Researcher: The target is a bacterial carrier domain-containing protein, possibly just one domain of it: MNTTAEALRSFVVENFLFGADTPFTDQDSLLEQGIIDSTGVLELITFLESRYQIAIADEELVPENLDSIANLTRFVTAKCGTGNRPAAQPVTAT

The starting nanobody, numbered sequentially along its chain, is: QVQLVESGGGSVQAGGSLRLSCAASGTVSRFFLMGWFRQAPGKEREGVAALLPGFGLTYYADSVKGRFTVSLDNAKNTVYLQMNSLKPEDTALYYCAATSTRSHDYLDVDNYAYWGQGTQVTVSA

The predicted pose of the binder on its target:
């Protein structure tokens, strides 16, 4: 949880704020604050899929999932949990 | 079935303005991208501007930044291209396009699945 939010904050600061110490909270809208733009949406999706080894469906690309650190953290946590739920999937631990 | 219909083209003198409309037969918010493209005689079709309808974000080719503005009216399922400070080089057939799938390059013709018929814009010197 905390490491997910910390990783997401670091990504946003380094890639969209270029290391600037612009104040924002985890609840602040990345769109309304002007932190993320059209190019940033693609960079964010790429980062999430690579960093967390998840597949984001096209219909999941919505502000409700992506528009704040809090939304991103909740979305990523749910995707990681959902992707490992047993449903006739192979067991890798045994 | 998705249909896109452009309108608002015409002739204008350099420095003038035009507003193009793209009416969609379905809900525009279901598209990941909508875009405006143009094709001048003897040239390849090129991307002019794009809109991410769900995010309200826009992207522009360098040649039109500061002069063209994309906007969306969700209630009318219509995307607009406001073209100001028009130049003779803007003369082209203008197309509206859309796709429901993500795209790596917002202005790449090959990433768009649905296309309108085009509307002609002519800018005289």
């Amino acid at each position: 949880m905390n490491t997910t939010a910390e990783a997401l904050r670091s990504f946003v600061v380094e890639n969209f704020l270029f290391g600037a110490d612009t104040p924002f909270t985890d609840q602040d809208s990345l769109l309304e604050q002007g932190i993320i733009d059209s190019t940033g949406v693609l960079e964010l999706i790429t980062f999430l899929e690579s960093r967390y080894q998840i597949a984001i469906a096209d219909e999941e690309l919505v502000p409700e999932n992506l528009d704040s650190i809090a939304n991103l953290t909740r979305f990523v946590t749910a995707k990681c949990g959902t992707g490992n739920r047993p449903a006739a999937q192979p067991v890798t631990a045994t | 079935q998705v249909q896109l219909v452009e309108s608002g083209g015409g002739s204008v003198q350099a420095g003038g303005s035009l507003r193009l409309s793209c009416a969609a037969s379905g809900t525009v918010s279901r598209f990941f991208l909508m875009g405006w493209f143009r094709q001048a005689p003897g040239k390849e079709r090129e991307g002019v501007a794009a809109l991410l309808p769900g995010f309200g974000l826009t992207y522009y080719a360098d040649s039109v930044k500061g002069r063209f503005t994309v906007s969306l009216d969700n209630a009318k399922n219509t995307v607009y291209l406001q073209m100001n400070s028009l130049k003779p080089e803007d003369t082209a057939l203008y197309y509206c396009a859309a796709t429901s799938t993500r795209s790596h390059d917002y202005l790449d013709v090959d990433n768009y699945a649905y296309w309108g018929q085009g509307t002609q814009v002519t800018v005289s010197a």

Modeller: All structures and outcomes here come from computed predictions, not from measurements.

Researcher: What does Leu52Ile do in the binder's CDR2 loop?

Modeller: Computed binding goes down. Neither version has a reliable placement on the target, so contacts cannot explain why moving the side chain's branch matters. The starting sequence remains the working design.

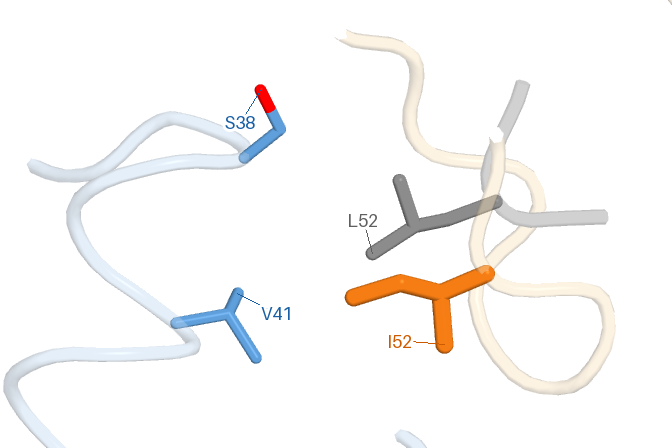
Leu52Ile near target Ser38 and Val41, with the old side chain gray, the new one orange and target residues blue. Dashes in these pictures mark polar contacts in a single prediction; the description keeps to bonds found in a majority of the models.

Researcher: And His104Leu, in CDR3?

Modeller: This is expected to help. The previously uncertain pose becomes well defined, with Leu104 resting against target Thr39 and Leu42. That partly nonpolar helical surface probably suits leucine better than polar histidine. The mutant becomes the working design.

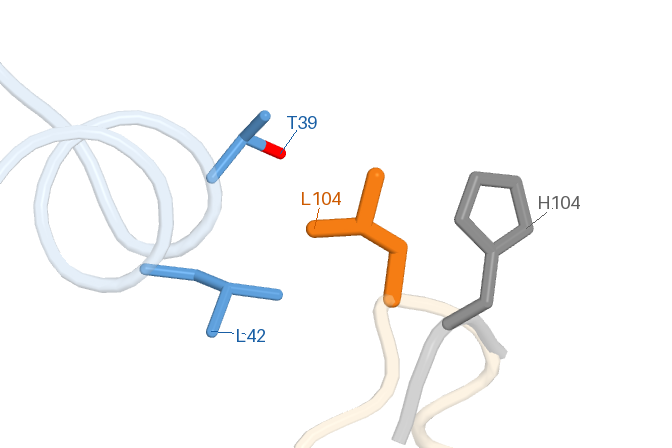
His104Leu beside target Thr39 and Leu42, with the old binder laid onto the new pose.

Researcher: How does Arg102Ile fare, in the same loop?

Modeller: It is predicted to be very damaging. Arg102 forms salt bridges with target Glu49 and Asp58 and hydrogen-bonds to the backbone of target Ile56. Isoleucine has neither the charge nor the side-chain donors, which may be why the mutant cannot be placed confidently. Arginine stays.

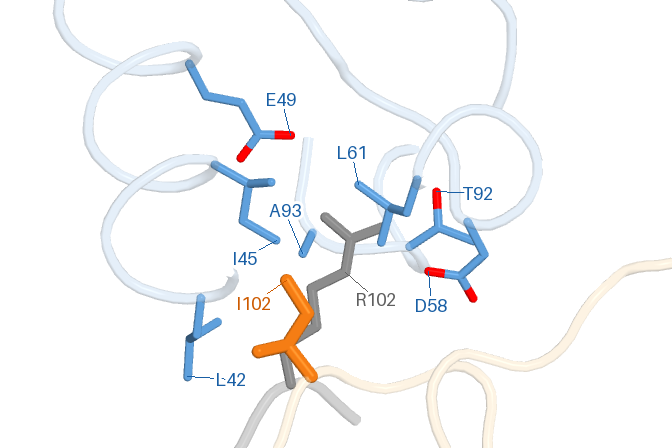
Arg102Ile laid onto the earlier pose, with target Leu42, Ile45, Glu49, Asp58, Leu61, Thr92 and Ala93.

Researcher: What about Phe31Tyr in CDR1?

Modeller: Computed binding drops sharply, so phenylalanine stays. Phe31 only grazes target Asp58, yet adding a hydroxyl leaves the pose uncertain. That slight contact does not explain so large an effect.

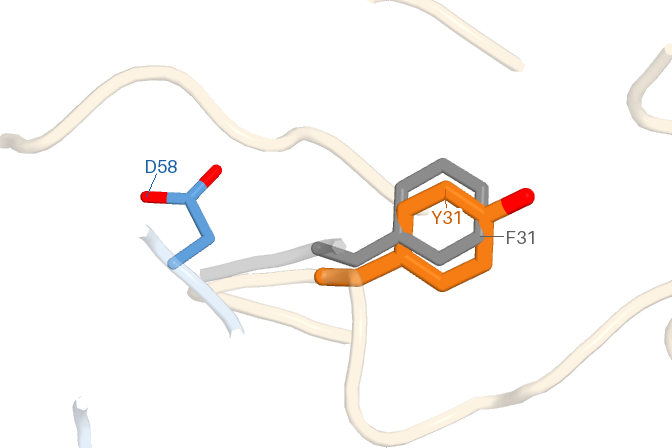
Phe31Tyr beside target Asp58.

Researcher: And Ser100Trp in CDR3?

Modeller: It is expected to hurt badly and is set aside. Ser100 hydrogen-bonds to target Asp58, whereas the mutant has no dependable pose. The bulky indole may be unable to fit while offering an equivalent bond.

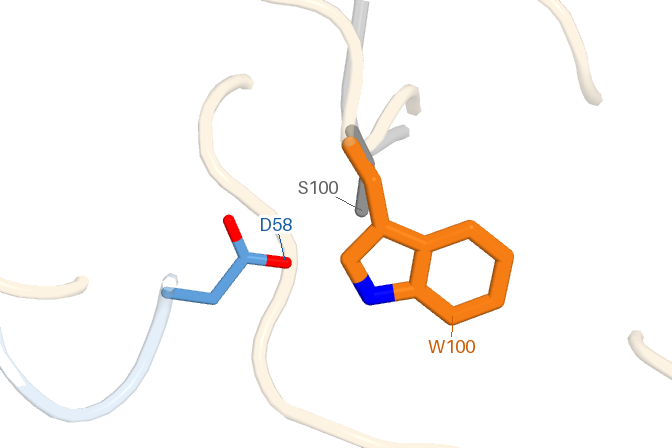
Ser100Trp beside target Asp58.

Researcher: What happens with Arg102Asp in CDR3?

Modeller: Computed binding goes far down, and arginine is retained. The mutation puts a negative charge where a positive one pairs with target Glu49 and Asp58, and no convincing pose emerges. Repulsion is plausible, although the isoleucine result suggests that losing arginine's interactions is enough.

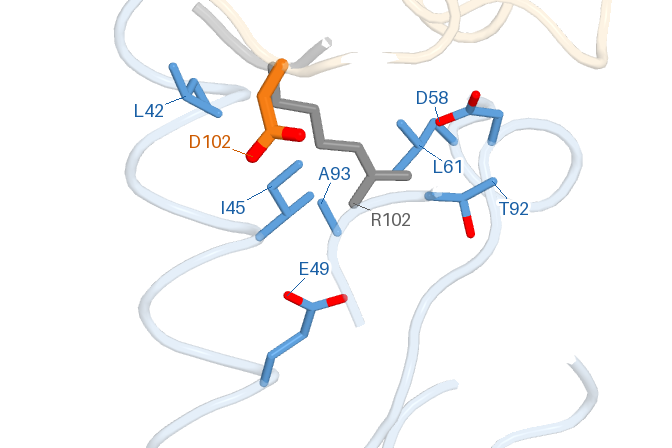
Arg102Asp laid onto the earlier pose, with target Leu42, Ile45, Glu49, Asp58, Leu61, Thr92 and Ala93.

Researcher: How about Ser100His in that loop?

Modeller: It is predicted to be tolerated, with essentially no change. Histidine preserves the hydrogen bond to target Asp58, suggesting that a ring is acceptable here if it can supply that bond. With nothing gained, the working design keeps serine.

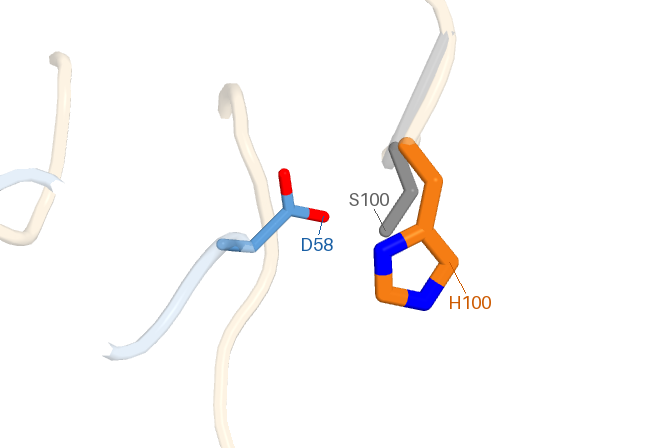
Ser100His beside target Asp58.

Researcher: And Phe32Tyr in CDR1?

Modeller: Computed binding holds about level. Phe32 lies against target Leu42 and Leu61, and its backbone hydrogen-bonds to target Asp58. Tyrosine loses only the Leu42 contact, while binder Tyr106 gains a hydrogen bond to target Ser38. These changes may offset each other, and phenylalanine stays.

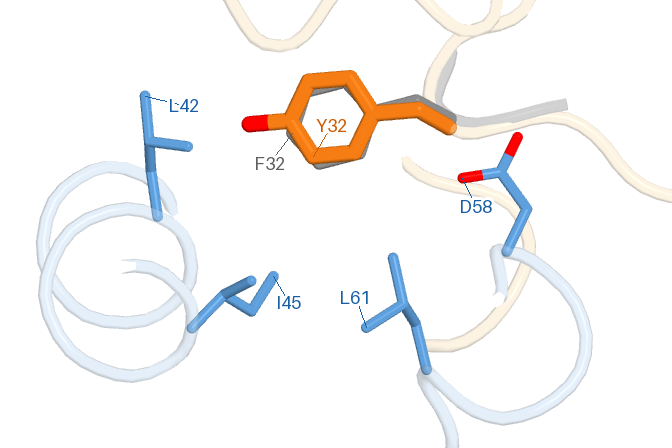
Phe32Tyr with target Leu42, Ile45, Asp58 and Leu61.

Researcher: What do Gly54Asn and Leu57Phe do together in CDR2?

Modeller: The pair is predicted to be highly damaging and is dropped. Gly54 sits just within reach of target Leu61, Val62 and Pro63, and Leu57 leans on target Leu31. With both enlarged, the pose is uncertain. Crowding is possible, but this mutant cannot separate the two effects.

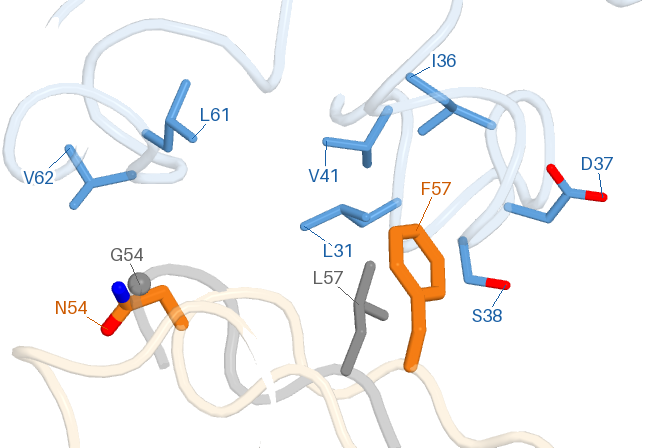
Gly54Asn and Leu57Phe with target Leu31, Ile36, Asp37, Ser38, Val41, Leu61 and Val62.

Researcher: And Leu57Phe alone?

Modeller: Computed binding again falls steeply, so leucine stays. There is no reliable pose, perhaps because a rigid ring fits poorly where leucine meets target Leu31. This mutation could account for the pair's result, leaving the effect of Gly54Asn unknown.

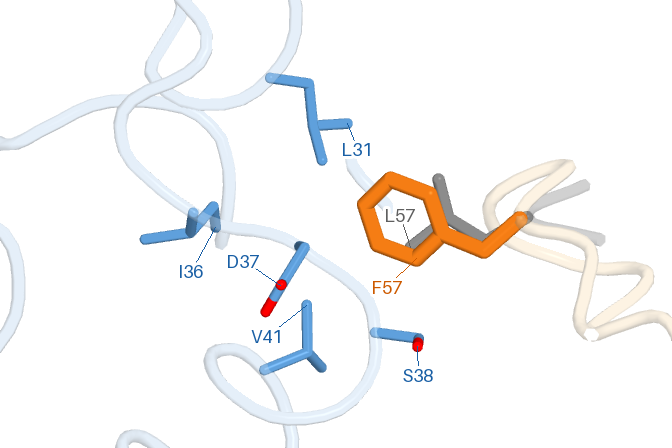
Leu57Phe with target Leu31, Ile36, Asp37, Ser38 and Val41.

Researcher: What about Phe55Met, also in CDR2?

Modeller: Computed binding goes up. Both side chains contact the same hydrophobic patch: target Leu31, Val41, Leu61, Val62, Pro63 and Leu66. Binder Leu57 also gains contact with target Asp37. Flexible methionine may follow the patch's contours better than a flat ring, and it joins the working design.

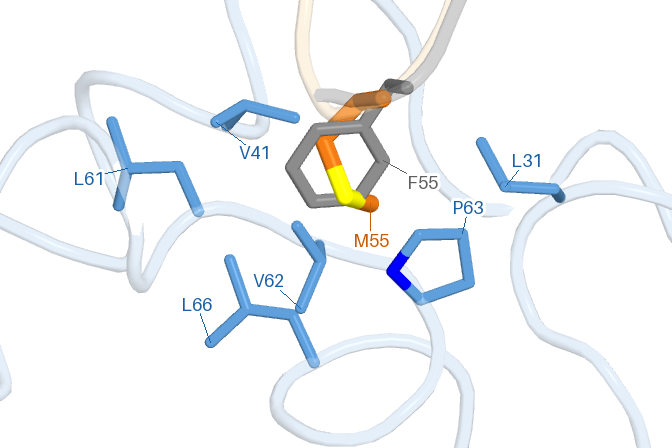
Phe55Met among target Leu31, Val41, Leu61, Val62, Pro63 and Leu66.

Researcher: And nearby Pro53Val?

Modeller: That is expected to hurt. Neither residue touches the target consistently, but binder Phe32 loses contact with target Leu42, and binder Arg102 with target Leu42 and Ile45. Proline's constrained backbone may shape CDR2 in a way that helps seat the other loops. It is retained.

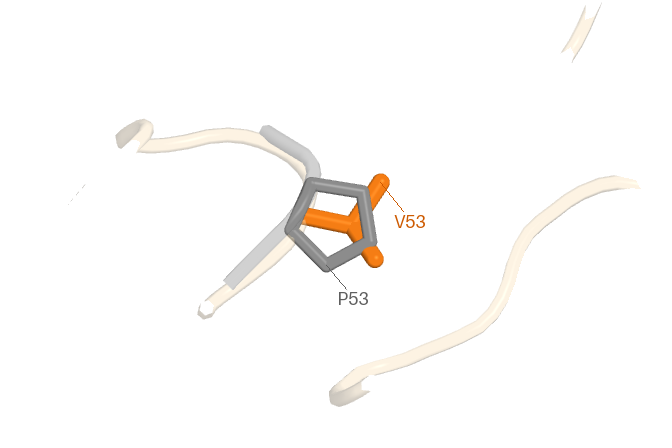
Pro53Val, with the old binder laid onto the new pose and no target residue close enough to draw.

Researcher: How does Ser100Phe fare in CDR3?

Modeller: It is predicted to be severely damaging, and serine stays. Phenylalanine's side chain cannot replace the hydrogen bond to target Asp58, and the pose becomes doubtful. Together with tryptophan and histidine, this suggests a need for a donor of modest size.

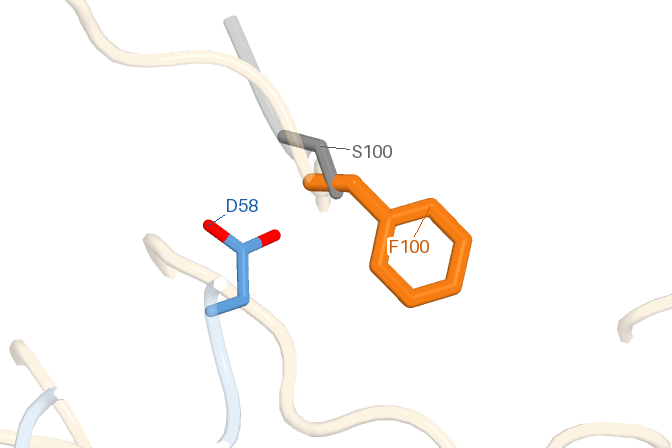
Ser100Phe laid onto the earlier pose beside target Asp58.

Researcher: What about Phe31Ser in CDR1 with Arg102Leu in CDR3?

Modeller: Computed binding goes down a long way. Leu102 keeps arginine's packing against target Leu42 and Ile45 but loses both salt bridges and the bond to target Ile56. The pose shifts, and binder Phe32 loses its contacts with target Leu42, Asp58 and Leu61. New hydrogen bonds, from Ser31's backbone to target Asp58 and from binder Tyr59 to target Ser38's backbone, do not compensate. Losing arginine is a likely cause, though neither mutation is isolated. Both are discarded.

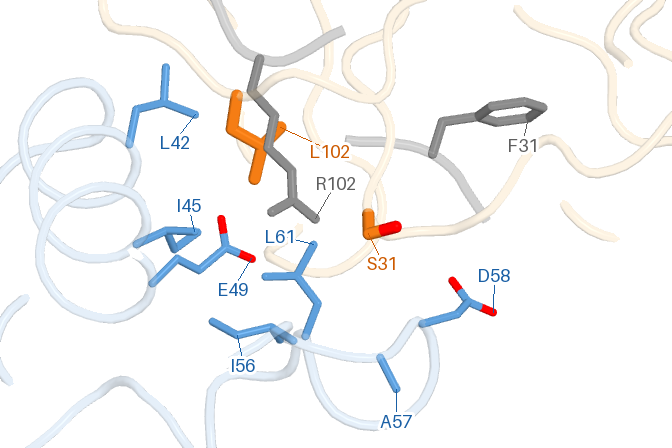
Phe31Ser and Arg102Leu with target Leu42, Ile45, Glu49, Ile56, Ala57, Asp58 and Leu61.

Researcher: And Phe32Leu in CDR1?

Modeller: The mutation is expected to hurt. Leucine retains the backbone bond to target Asp58 and contact with target Leu42, but no longer reaches target Leu61. Binder Arg102 loses its Leu42 contact, while binder Tyr106 gains one and bonds to target Thr39's backbone. Since the tolerated tyrosine also reaches Leu61, an aromatic ring's reach seems useful here. Phenylalanine stays.

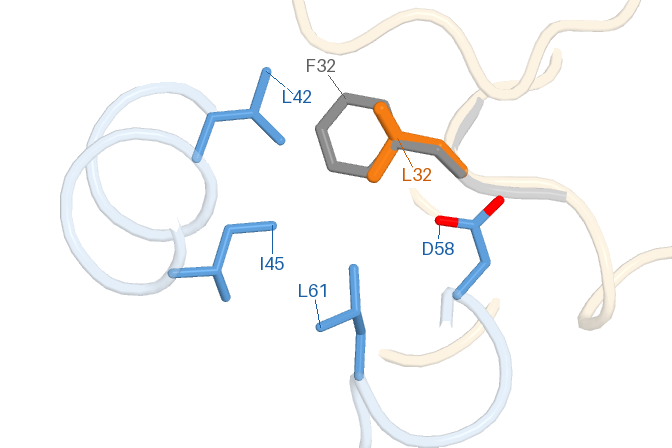
Phe32Leu with target Leu42, Ile45, Asp58 and Leu61.

Researcher: What about Arg30His in CDR1 with Asp110Ser in CDR3?

Modeller: Together they are predicted to be advantageous, and both enter the working design. Arg30 only brushes target Asp58, whereas His30 settles against target Glu59, perhaps because its compact ring fits there better. Binder position 110 loses a negative charge but has no consistent target contact before or after. Neither mutation can be credited separately.

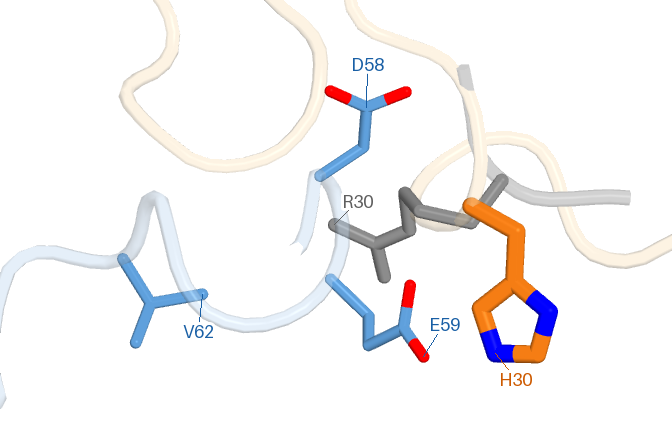
Arg30His with target Asp58, Glu59 and Val62.

Researcher: What does Leu57Phe do in CDR2 of this working design?

Modeller: Computed binding goes down, though less drastically than before. The ring keeps leucine's contacts with target Leu31, Asp37 and Ser38 and adds target Val41. However, binder Leu52 loses Val41, and binder Tyr106 loses its bond to target Ser38's backbone and its contact with target Thr39. The ring appears to gain at its neighbours' expense, so leucine remains.

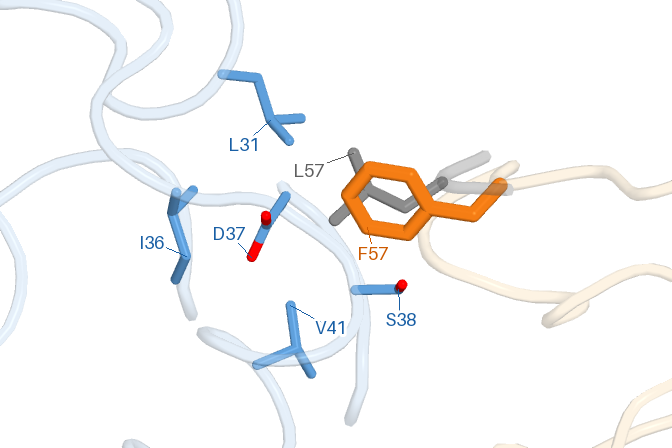
Leu57Phe with target Leu31, Ile36, Asp37, Ser38 and Val41.

Researcher: And Thr58Leu in CDR2 with Tyr106Leu in CDR3?

Modeller: The combination is predicted to be damaging. Binder Thr58 hardly meets target Ser38, while Leu58 hydrogen-bonds to it through its own backbone. Leu106 still lies against target Ser38 and Thr39 but lacks tyrosine's bond to the Ser38 backbone and its contact with target Leu42. Those losses may outweigh the gain, though the two effects cannot be separated. Neither mutation is kept.

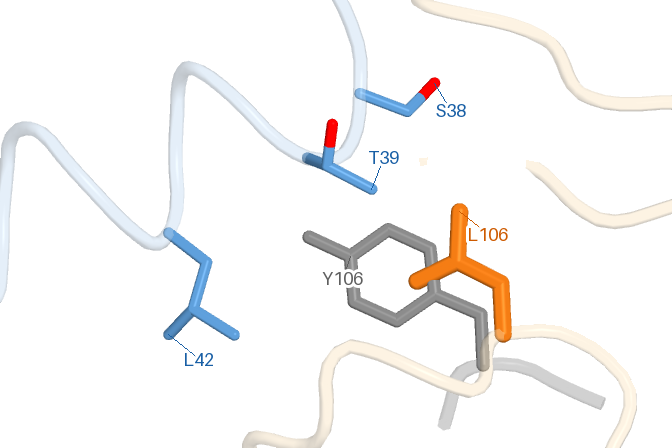
Tyr106Leu with target Ser38, Thr39 and Leu42.

Researcher: How about Phe31Arg in CDR1 with Gly54Asp in CDR2?

Modeller: They are expected to hurt greatly and are not adopted. Phe31 lightly touches target Asp58, and Gly54 skims target Leu61, Val62 and Pro63, while the mutant has no trustworthy pose. Aspartate may suit that nonpolar patch poorly, but position 31 is sensitive even to tyrosine, so either could be responsible.

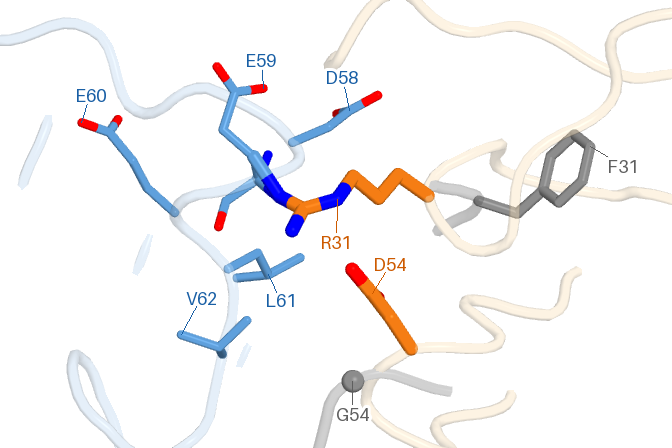
Phe31Arg and Gly54Asp with target Asp58, Glu59, Glu60, Leu61 and Val62.

Researcher: Which design comes out best overall?

Modeller: The one carrying Arg30His, Phe55Met, His104Leu and Asp110Ser. Its computed binding is far above the start's, and its interface is confidently predicted. Its sequence is: QVQLVESGGGSVQAGGSLRLSCAASGTVSHFFLMGWFRQAPGKEREGVAALLPGMGLTYYADSVKGRFTVSLDNAKNTVYLQMNSLKPEDTALYYCAATSTRSLDYLDVSNYAYWGQGTQVTVSA

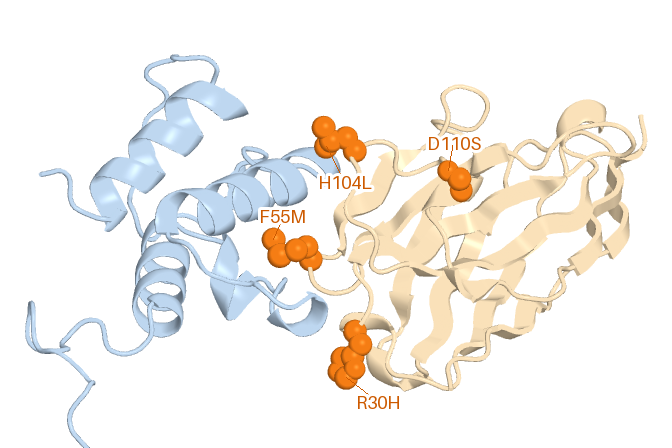
The final complex, with the target pale blue, the binder pale orange and side chains that differ from the start as orange spheres.

Researcher: So what does this target want from a binder?

Modeller: The predictions favor polar partners for its acidic residues and well-fitted nonpolar side chains for its hydrophobic surface. Binder position 102 favors arginine, which pairs with target Glu49 and Asp58, bonds to Ile56's backbone and lies along Leu42 and Ile45. Binder position 100 favors serine or histidine as a hydrogen-bond partner for target Asp58.

For packing, they favor flexible methionine at binder position 55, in the patch around target Val41 and Leu61, and an aromatic ring at 32 that reaches target Leu61. Binder leucines at 52, 57 and 104 cover target Val41, Leu31 and Leu42 respectively. Binder Tyr106 combines packing with a bond to target Ser38's backbone, and binder His30 meets target Glu59, though both are varied only in double mutants.

The predictions argue against removing the binder's positive charge at 102, placing large hydrophobic rings at 100, or using phenylalanine at 57 or isoleucine at 52. They also favor keeping binder Phe31, Pro53 and, less certainly, Gly54, even though these make little or no contact with the target.